The binder covered a patch of helices and adjoining loops toward the C-terminal end of a DNA-binding protein from Acanthopleuribacteraceae. Aromatic and aliphatic side chains made up much of this surface, with asparagines along its edges. All structures and binding outcomes described here were computed, and none was measured.

The target sequence was: MATKTKKQTKQPFSFDPEEMVWPEVEDSWTEEELLCRKGMFKFSKIKEKLNLTTADLTKISRDALKQNINTYETYGFGKPKGSQYIVRMSLFREFYSEFNQRKDLPTNIDLDQVQTVPKNIKNANLLLELRGYYYLKDICSFSPFRESEENIRNTIRAHEDQEQAKATLGCWYDAGKREFFVDMELFPNWFFSSVWVRN

The starting design, an 80-residue minibinder, was: GRDVYEFVDELFDEIEDIDSIDEQIERLREFLERYKDELSSEDVETIVVEFLFYIMRNMGDVTDEHFKEVKRVLNEFRRQ

Folding the sequences together gives this model.
Amino acid sequence: MATKTKKQTKQPFSFDPEEMVWPEVEDSWTEEELLCRKGMFKFSKIKEKLNLTTADLTKISRDALKQNINTYETYGFGKPKGSQYIVRMSLFREFYSEFNQRKDLPTNIDLDQVQTVPKNIKNANLLLELRGYYYLKDICSFSPFRESEENIRNTIRAHEDQEQAKATLGCWYDAGKREFFVDMELFPNWFFSSVWVRN
Amino acid sequence: GRDVYEFVDELFDEIEDIDSIDEQIERLREFLERYKDELSSEDVETIVVEFLFYIMRNMGDVTDEHFKEVKRVLNEFRRQ
Repeated sequence: MATKTKKQTKQPFSFDPEEMVWPEVEDSWTEEELLCRKGMFKFSKIKEKLNLTTADLTKISRDALKQNINTYETYGFGKPKGSQYIVRMSLFREFYSEFNQRKDLPTNIDLDQVQTVPKNIKNANLLLELRGYYYLKDICSFSPFRESEENIRNTIRAHEDQEQAKATLGCWYDAGKREFFVDMELFPNWFFSSVWVRN
Repeated sequence: GRDVYEFVDELFDEIEDIDSIDEQIERLREFLERYKDELSSEDVETIVVEFLFYIMRNMGDVTDEHFKEVKRVLNEFRRQ
């Protein structure tokens, strides 16, 4: 995900007439040629050249909403009511470069292996019955894990090798999925012996 | 010296017939006091964590207040 916005510059806008036009997309353009253009584009006209789908942008928009990020102003894409996505290429190329970098990051987990905590679990007792992989955020909805979630995340981030974190802590960050996970066969032992006792 | 898990086994024998978590926590306190001169801080941590797993697996609803009270027992007996 793009990590910074330039929204707080002293001069947030300079008018550039080439930014306010709707160029026709040439079939002969390469990805690089498209990204170097100025102007606004309908996503349907550029998505194949950029190897993106509408689902990709929708997922990014949902994540941005959670962080109160306006994608049109920050990433250069938005979806007007009753319309497809539109792209402001001058902003979008910066986001796209960072997005592609992250899209290629390795992943060590298949989301089909990640389980959902049953809705009827009301306390930590029943969490010890869980086996396999879960989202860290779901386990941390319960005390005593809840009170330590940020400490756990910071401990994971401090590990350079996330396979080592997975094997030794039972919790890790998957850069490809951009999520934190736990292995419930390992994580409770580490948590209580190393995190809980120190709090 | 005794292996720390011999202490854990002895503690479990003392609490297995107790049907109140509050009474089990008090017995843990008495147990740690009884052996405090033989237990390192690491031994105390191990015993208390094993106790937590025991009550979570065997006693039903362990509340947030129970976790806090066990933490108070831990802090009373470990050296920092």

The binder's third helix laid V48, V49, L52, F53 and M56 across a surface centred on the target's F192 and W196. From its fourth helix, F67 reached target A124, P144 and F192, V70 and L74 met W196 and V197, and K71 and R78 hydrogen-bonded to the target's backbone. Each candidate was made from, and compared with, the working design, meaning the best so far.

The I55R/L74Y candidate was far less likely to bind, by the model, than the starting design. Binder I55 had only grazed target N125, while L74 had rested against V197. With a charge at one site and a bulky ring at the other, no reliable pose emerged, and neither change could be blamed alone.

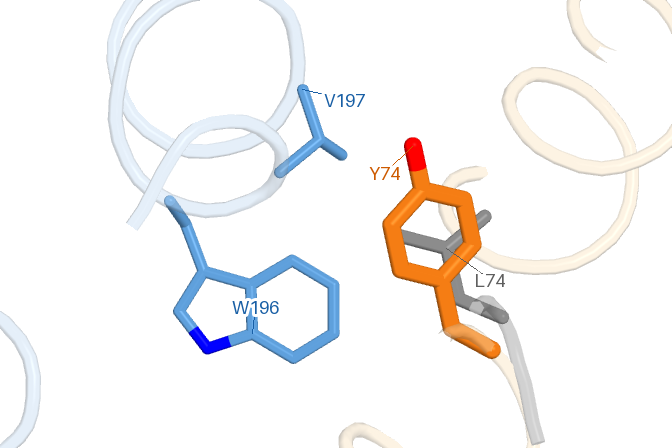
L74Y is shown near target W196 and V197, with the old side chain gray, the new one orange and the target's residues blue. Throughout, dashed lines are the polar contacts of just the one model drawn; the text counts only contacts that most of the models share.

D61R/K71E also made binding much less likely in the model, leaving no trustworthy pose. Binder D61 had lain at the fringe of target N123 and N125. K71 had leaned on W196 and hydrogen-bonded to its backbone, a bond that glutamate could not donate, although the charge reversal at 61 may have mattered too.

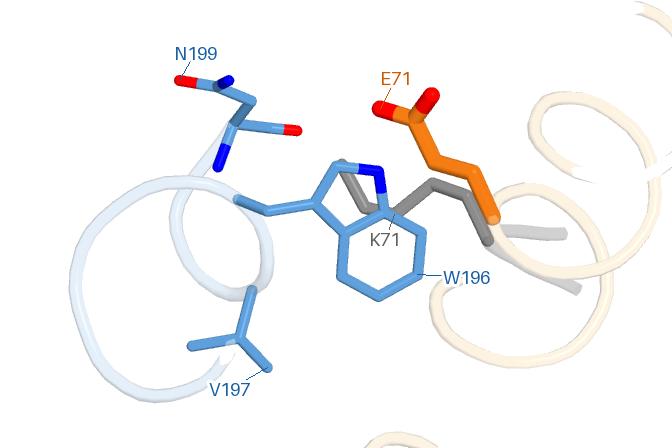
K71E is shown with target W196, V197 and N199.

With M56L, the model judged the binder more likely to bind, and this became the working design. Leucine kept methionine's contacts with target L128 and F192 but lost a backbone hydrogen bond to N125. Elsewhere, binder V49 traded F192 for S193, F53 left L128, D9 formed a salt bridge with target K79, and F12 met target T58. The less flexible leucine may have seated better, but the gain could also have come from these wider adjustments.

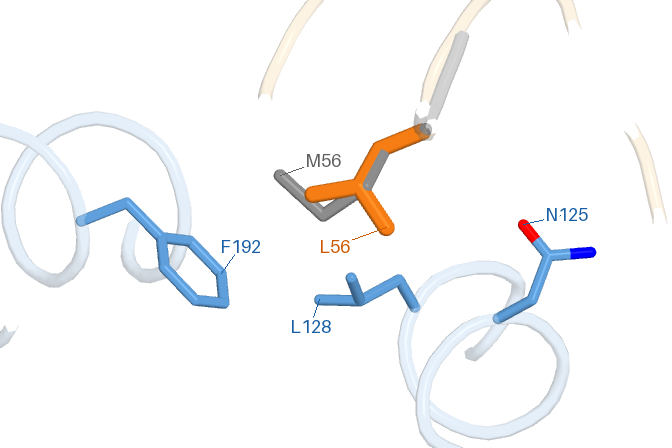
M56L is shown with target N125, L128 and F192, the old binder laid onto the new pose.

E45R/L74M lowered the predicted likelihood of binding and was set aside. Arginine lay against target V197 as glutamate had, and methionine reached W196 as well as V197. However, the new contacts with target K79 and T58 disappeared, so a longer reach at 74 did not amount to a better interface overall.

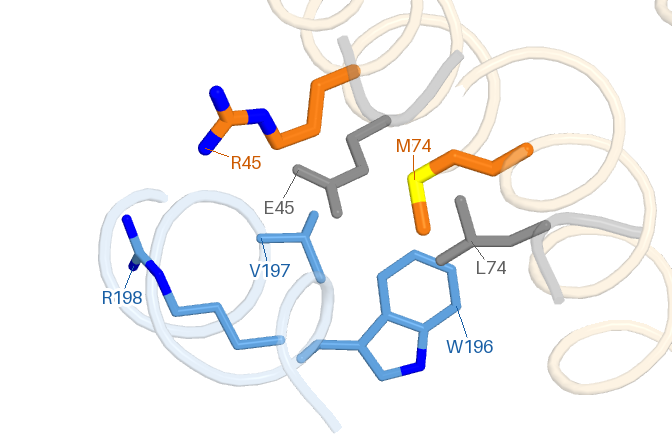
L74M and E45R are shown with target W196, V197 and R198.

The model rated F53Q/K71Y far less likely to bind. Binder F53 had covered target T53, P188, N189 and F192, whereas glutamine offered only a hydrogen bond to N189. Tyrosine at 71 lay along W196, V197 and N199, keeping lysine's bond to the N199 backbone but not to W196. Loss of the ring at 53 was a plausible cause, though the first helix lost contacts as well.

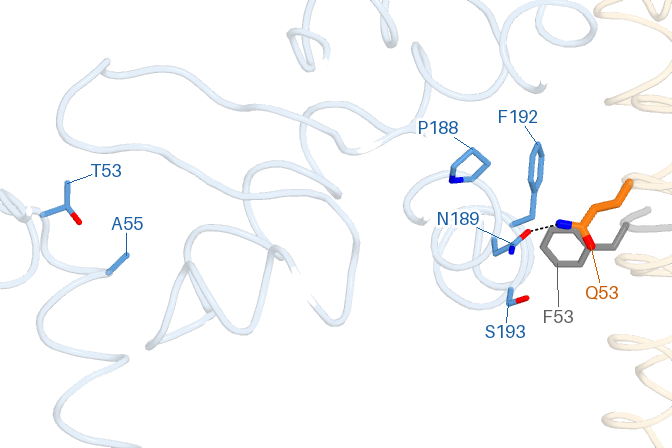
F53Q is shown with target T53, A55, P188, N189, F192 and S193.

D9Q/F53W was about as likely to bind, by the model, as the working design, which was retained. Tryptophan preserved the contacts with target P188, N189 and F192, while glutamine gave up the salt bridge to K79. The pose shifted, and other contacts near the binder's N-terminus fell away. Position 53 apparently had room for a larger aromatic ring.

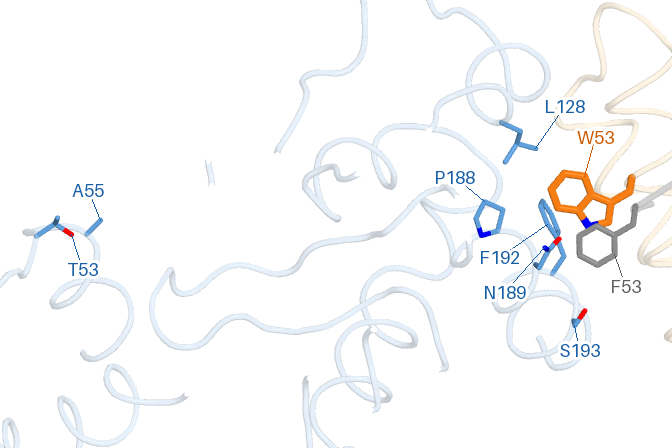
F53W is shown with target T53, A55, L128, P188, N189, F192 and S193.

For D3T/L52F, predicted binding became far less likely. Binder D3 had hydrogen-bonded to target Q84, and L52 had sat against both F192 and W196. The candidate had no dependable pose; a rigid ring may have crowded those two aromatics, but the change at 3 clouded that reading.

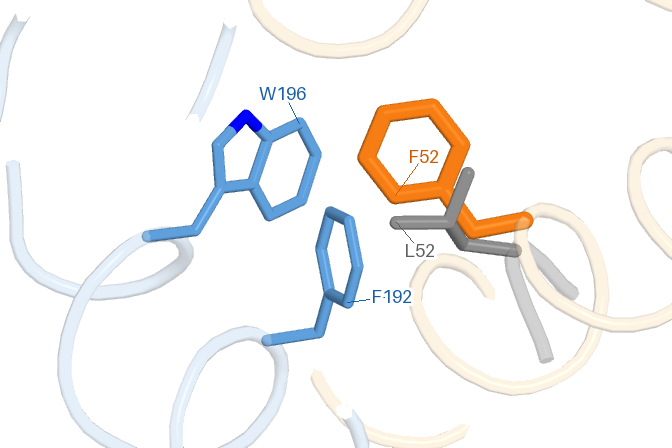
L52F is shown with target F192 and W196.

L52I/D61P came out more likely to bind in the model and became the working design. Isoleucine held the same two aromatics as leucine, and proline only brushed target N123 and N125. Nearby, the backbone of binder G60 gained a hydrogen bond to N125, L56 settled against N125, and V49 returned to F192, while D3, D9 and F12 lost contacts. Proline restricts backbone motion and may have shaped the loop for that new bond.

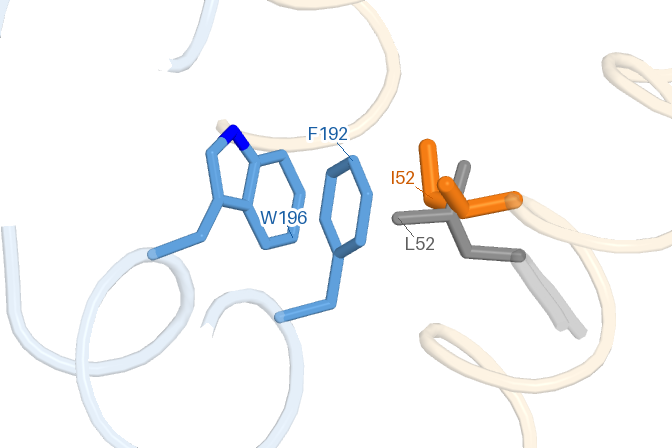
L52I is shown with target F192 and W196.

K71L/N75R raised the modelled likelihood of binding, and both changes were carried forward. Leucine stayed against target W196 but could not make lysine's hydrogen bonds to the backbone of W196 and N199. Arginine at 75, where asparagine had made no lasting contact, now bonded to the N199 backbone. The pair seemed to divide lysine's work, with one residue covering the ring and the other donating the bond.

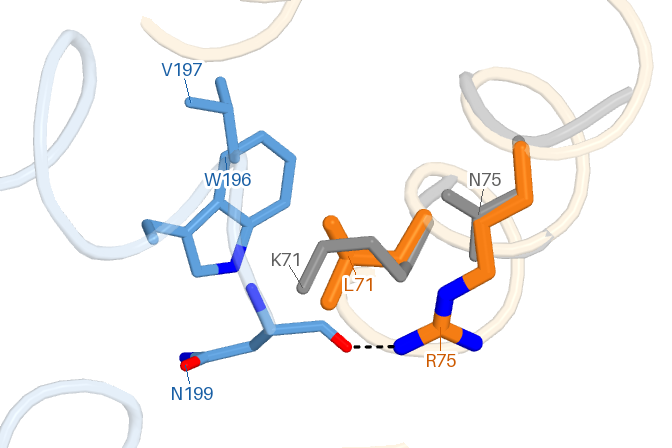
K71L and N75R are shown with target W196, V197 and N199.

I52Y left the binder far less likely to bind, by the model. Isoleucine had fitted against target F192 and W196, and with tyrosine no convincing pose was found. As a single change, this gave direct evidence that the site was poorly suited to a large ring with a polar tip.

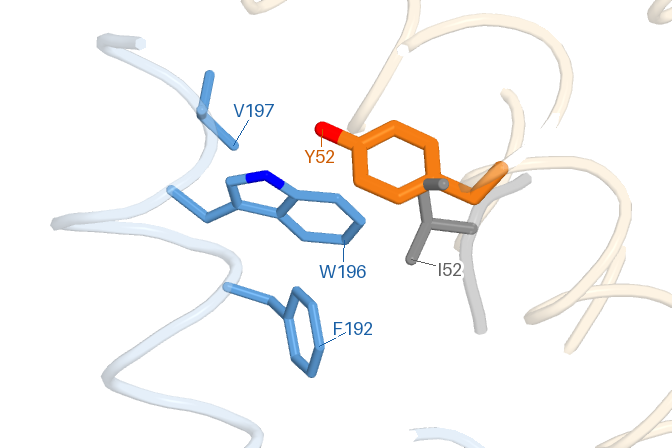
I52Y is shown with target F192, W196 and V197.

The I52H/L74V candidate was likewise predicted to be much less likely to bind and could not be placed reliably. Histidine put a polar ring where isoleucine had met target F192 and W196, and valine shortened the side chain that had reached V197. Either could have contributed, although every ring tried at 52 had now accompanied a steep decline.

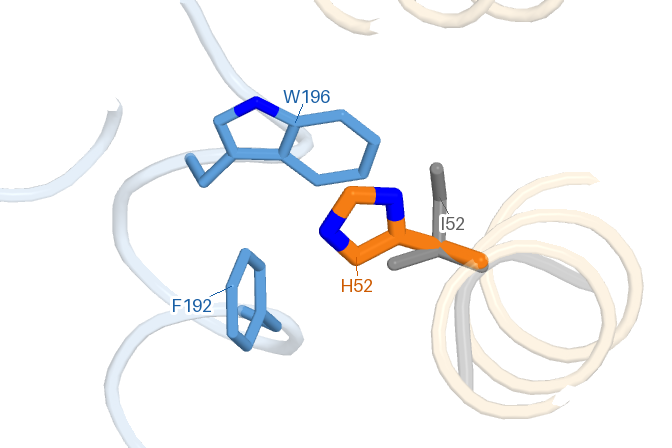
I52H is shown with target F192 and W196.

With E45F/F67V, the modelled chance of binding fell sharply. Binder E45 had hardly touched target V197, but F67 had spanned A124, P144, F192 and W196. Valine was probably too small to bridge them, though the absence of a credible pose left the two changes unresolved.

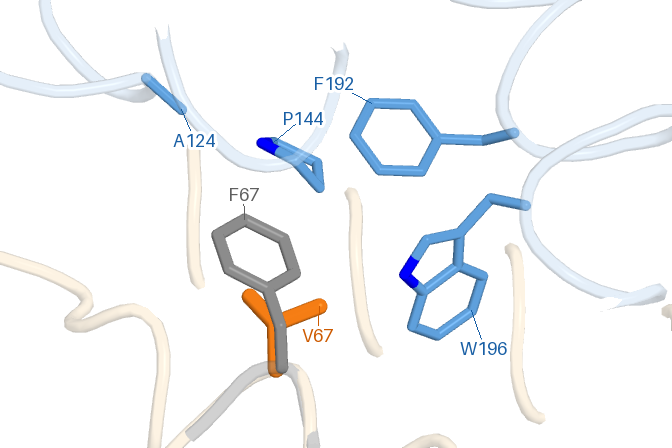
F67V is shown with target A124, P144, F192 and W196, the variant laid onto the earlier design's pose.

D64Y/L74Y was far less likely to bind as well, according to the model, and its placement was uncertain. It replaced the aspartate that hydrogen-bonded to target S143 and the leucine beside V197. Tyrosine at 74 had now featured in two large losses, but never on its own.

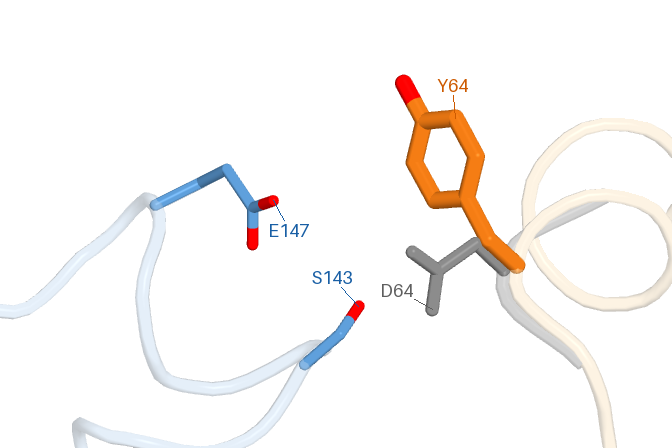
D64Y is shown with target S143 and E147, the variant laid onto the earlier design's pose.

By the model, E45V made the binder much less likely to bind. Valine made fuller contact with target V197 than glutamate had, yet the pose shifted. The local contacts did not explain so large a loss.

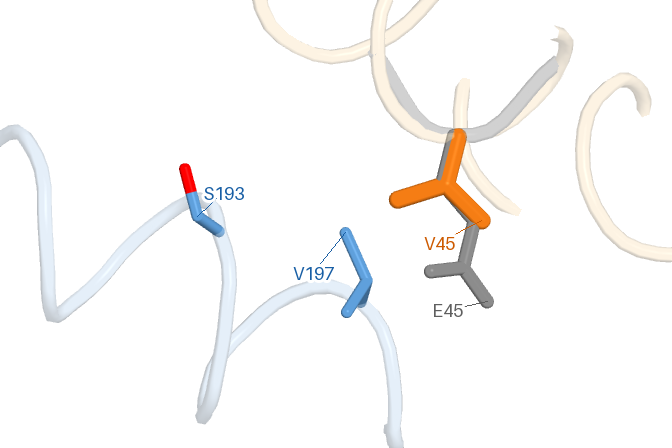
E45V is shown with target S193 and V197, the old binder laid onto the new pose.

P61D, which restored the starting residue, gave a candidate the model found far less likely to bind. Aspartate skimmed target N123 and N125 just as proline had, but the backbone bond from binder G60 to N125 vanished. This isolated the value of proline, which probably acted through the shape of the loop.

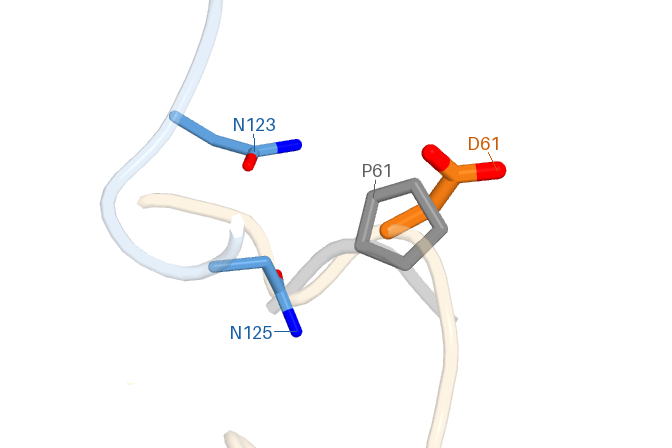
P61D is shown with target N123 and N125.

The best design overall carried L52I/M56L/D61P/K71L/N75R. It had a confidently predicted interface and was far more likely to bind, by the model, than the starting design.

Its sequence was: GRDVYEFVDELFDEIEDIDSIDEQIERLREFLERYKDELSSEDVETIVVEFIFYILRNMGPVTDEHFKEVLRVLREFRRQ

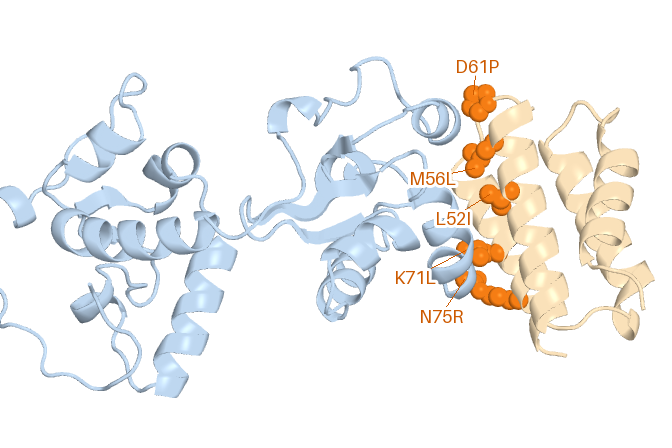
The whole final complex is shown with the target pale blue, the binder pale orange and the side chains that differ from the start as orange spheres.

The predictions favored a close hydrophobic cover over target F192 and W196: isoleucine or leucine at binder position 52, leucine at 56, an aromatic ring at 53 and phenylalanine at 67. Valines at 48, 49 and 70 and leucines at 71 and 74 completed this cover, extending it to V197. Around it, the preferred design had proline at 61 in a loop whose backbone bonded to target N125, aspartate at 64 for S143, and arginines at 75 and 78 for the backbone of N199 and V197.

The clearest things to avoid, by the model, were tyrosine at 52, valine in place of glutamate at 45, and aspartate in place of proline at 61. Other rings at 52, glutamine at 53, valine at 67 and replacements for L74 also fared poorly, though only in combination with other changes.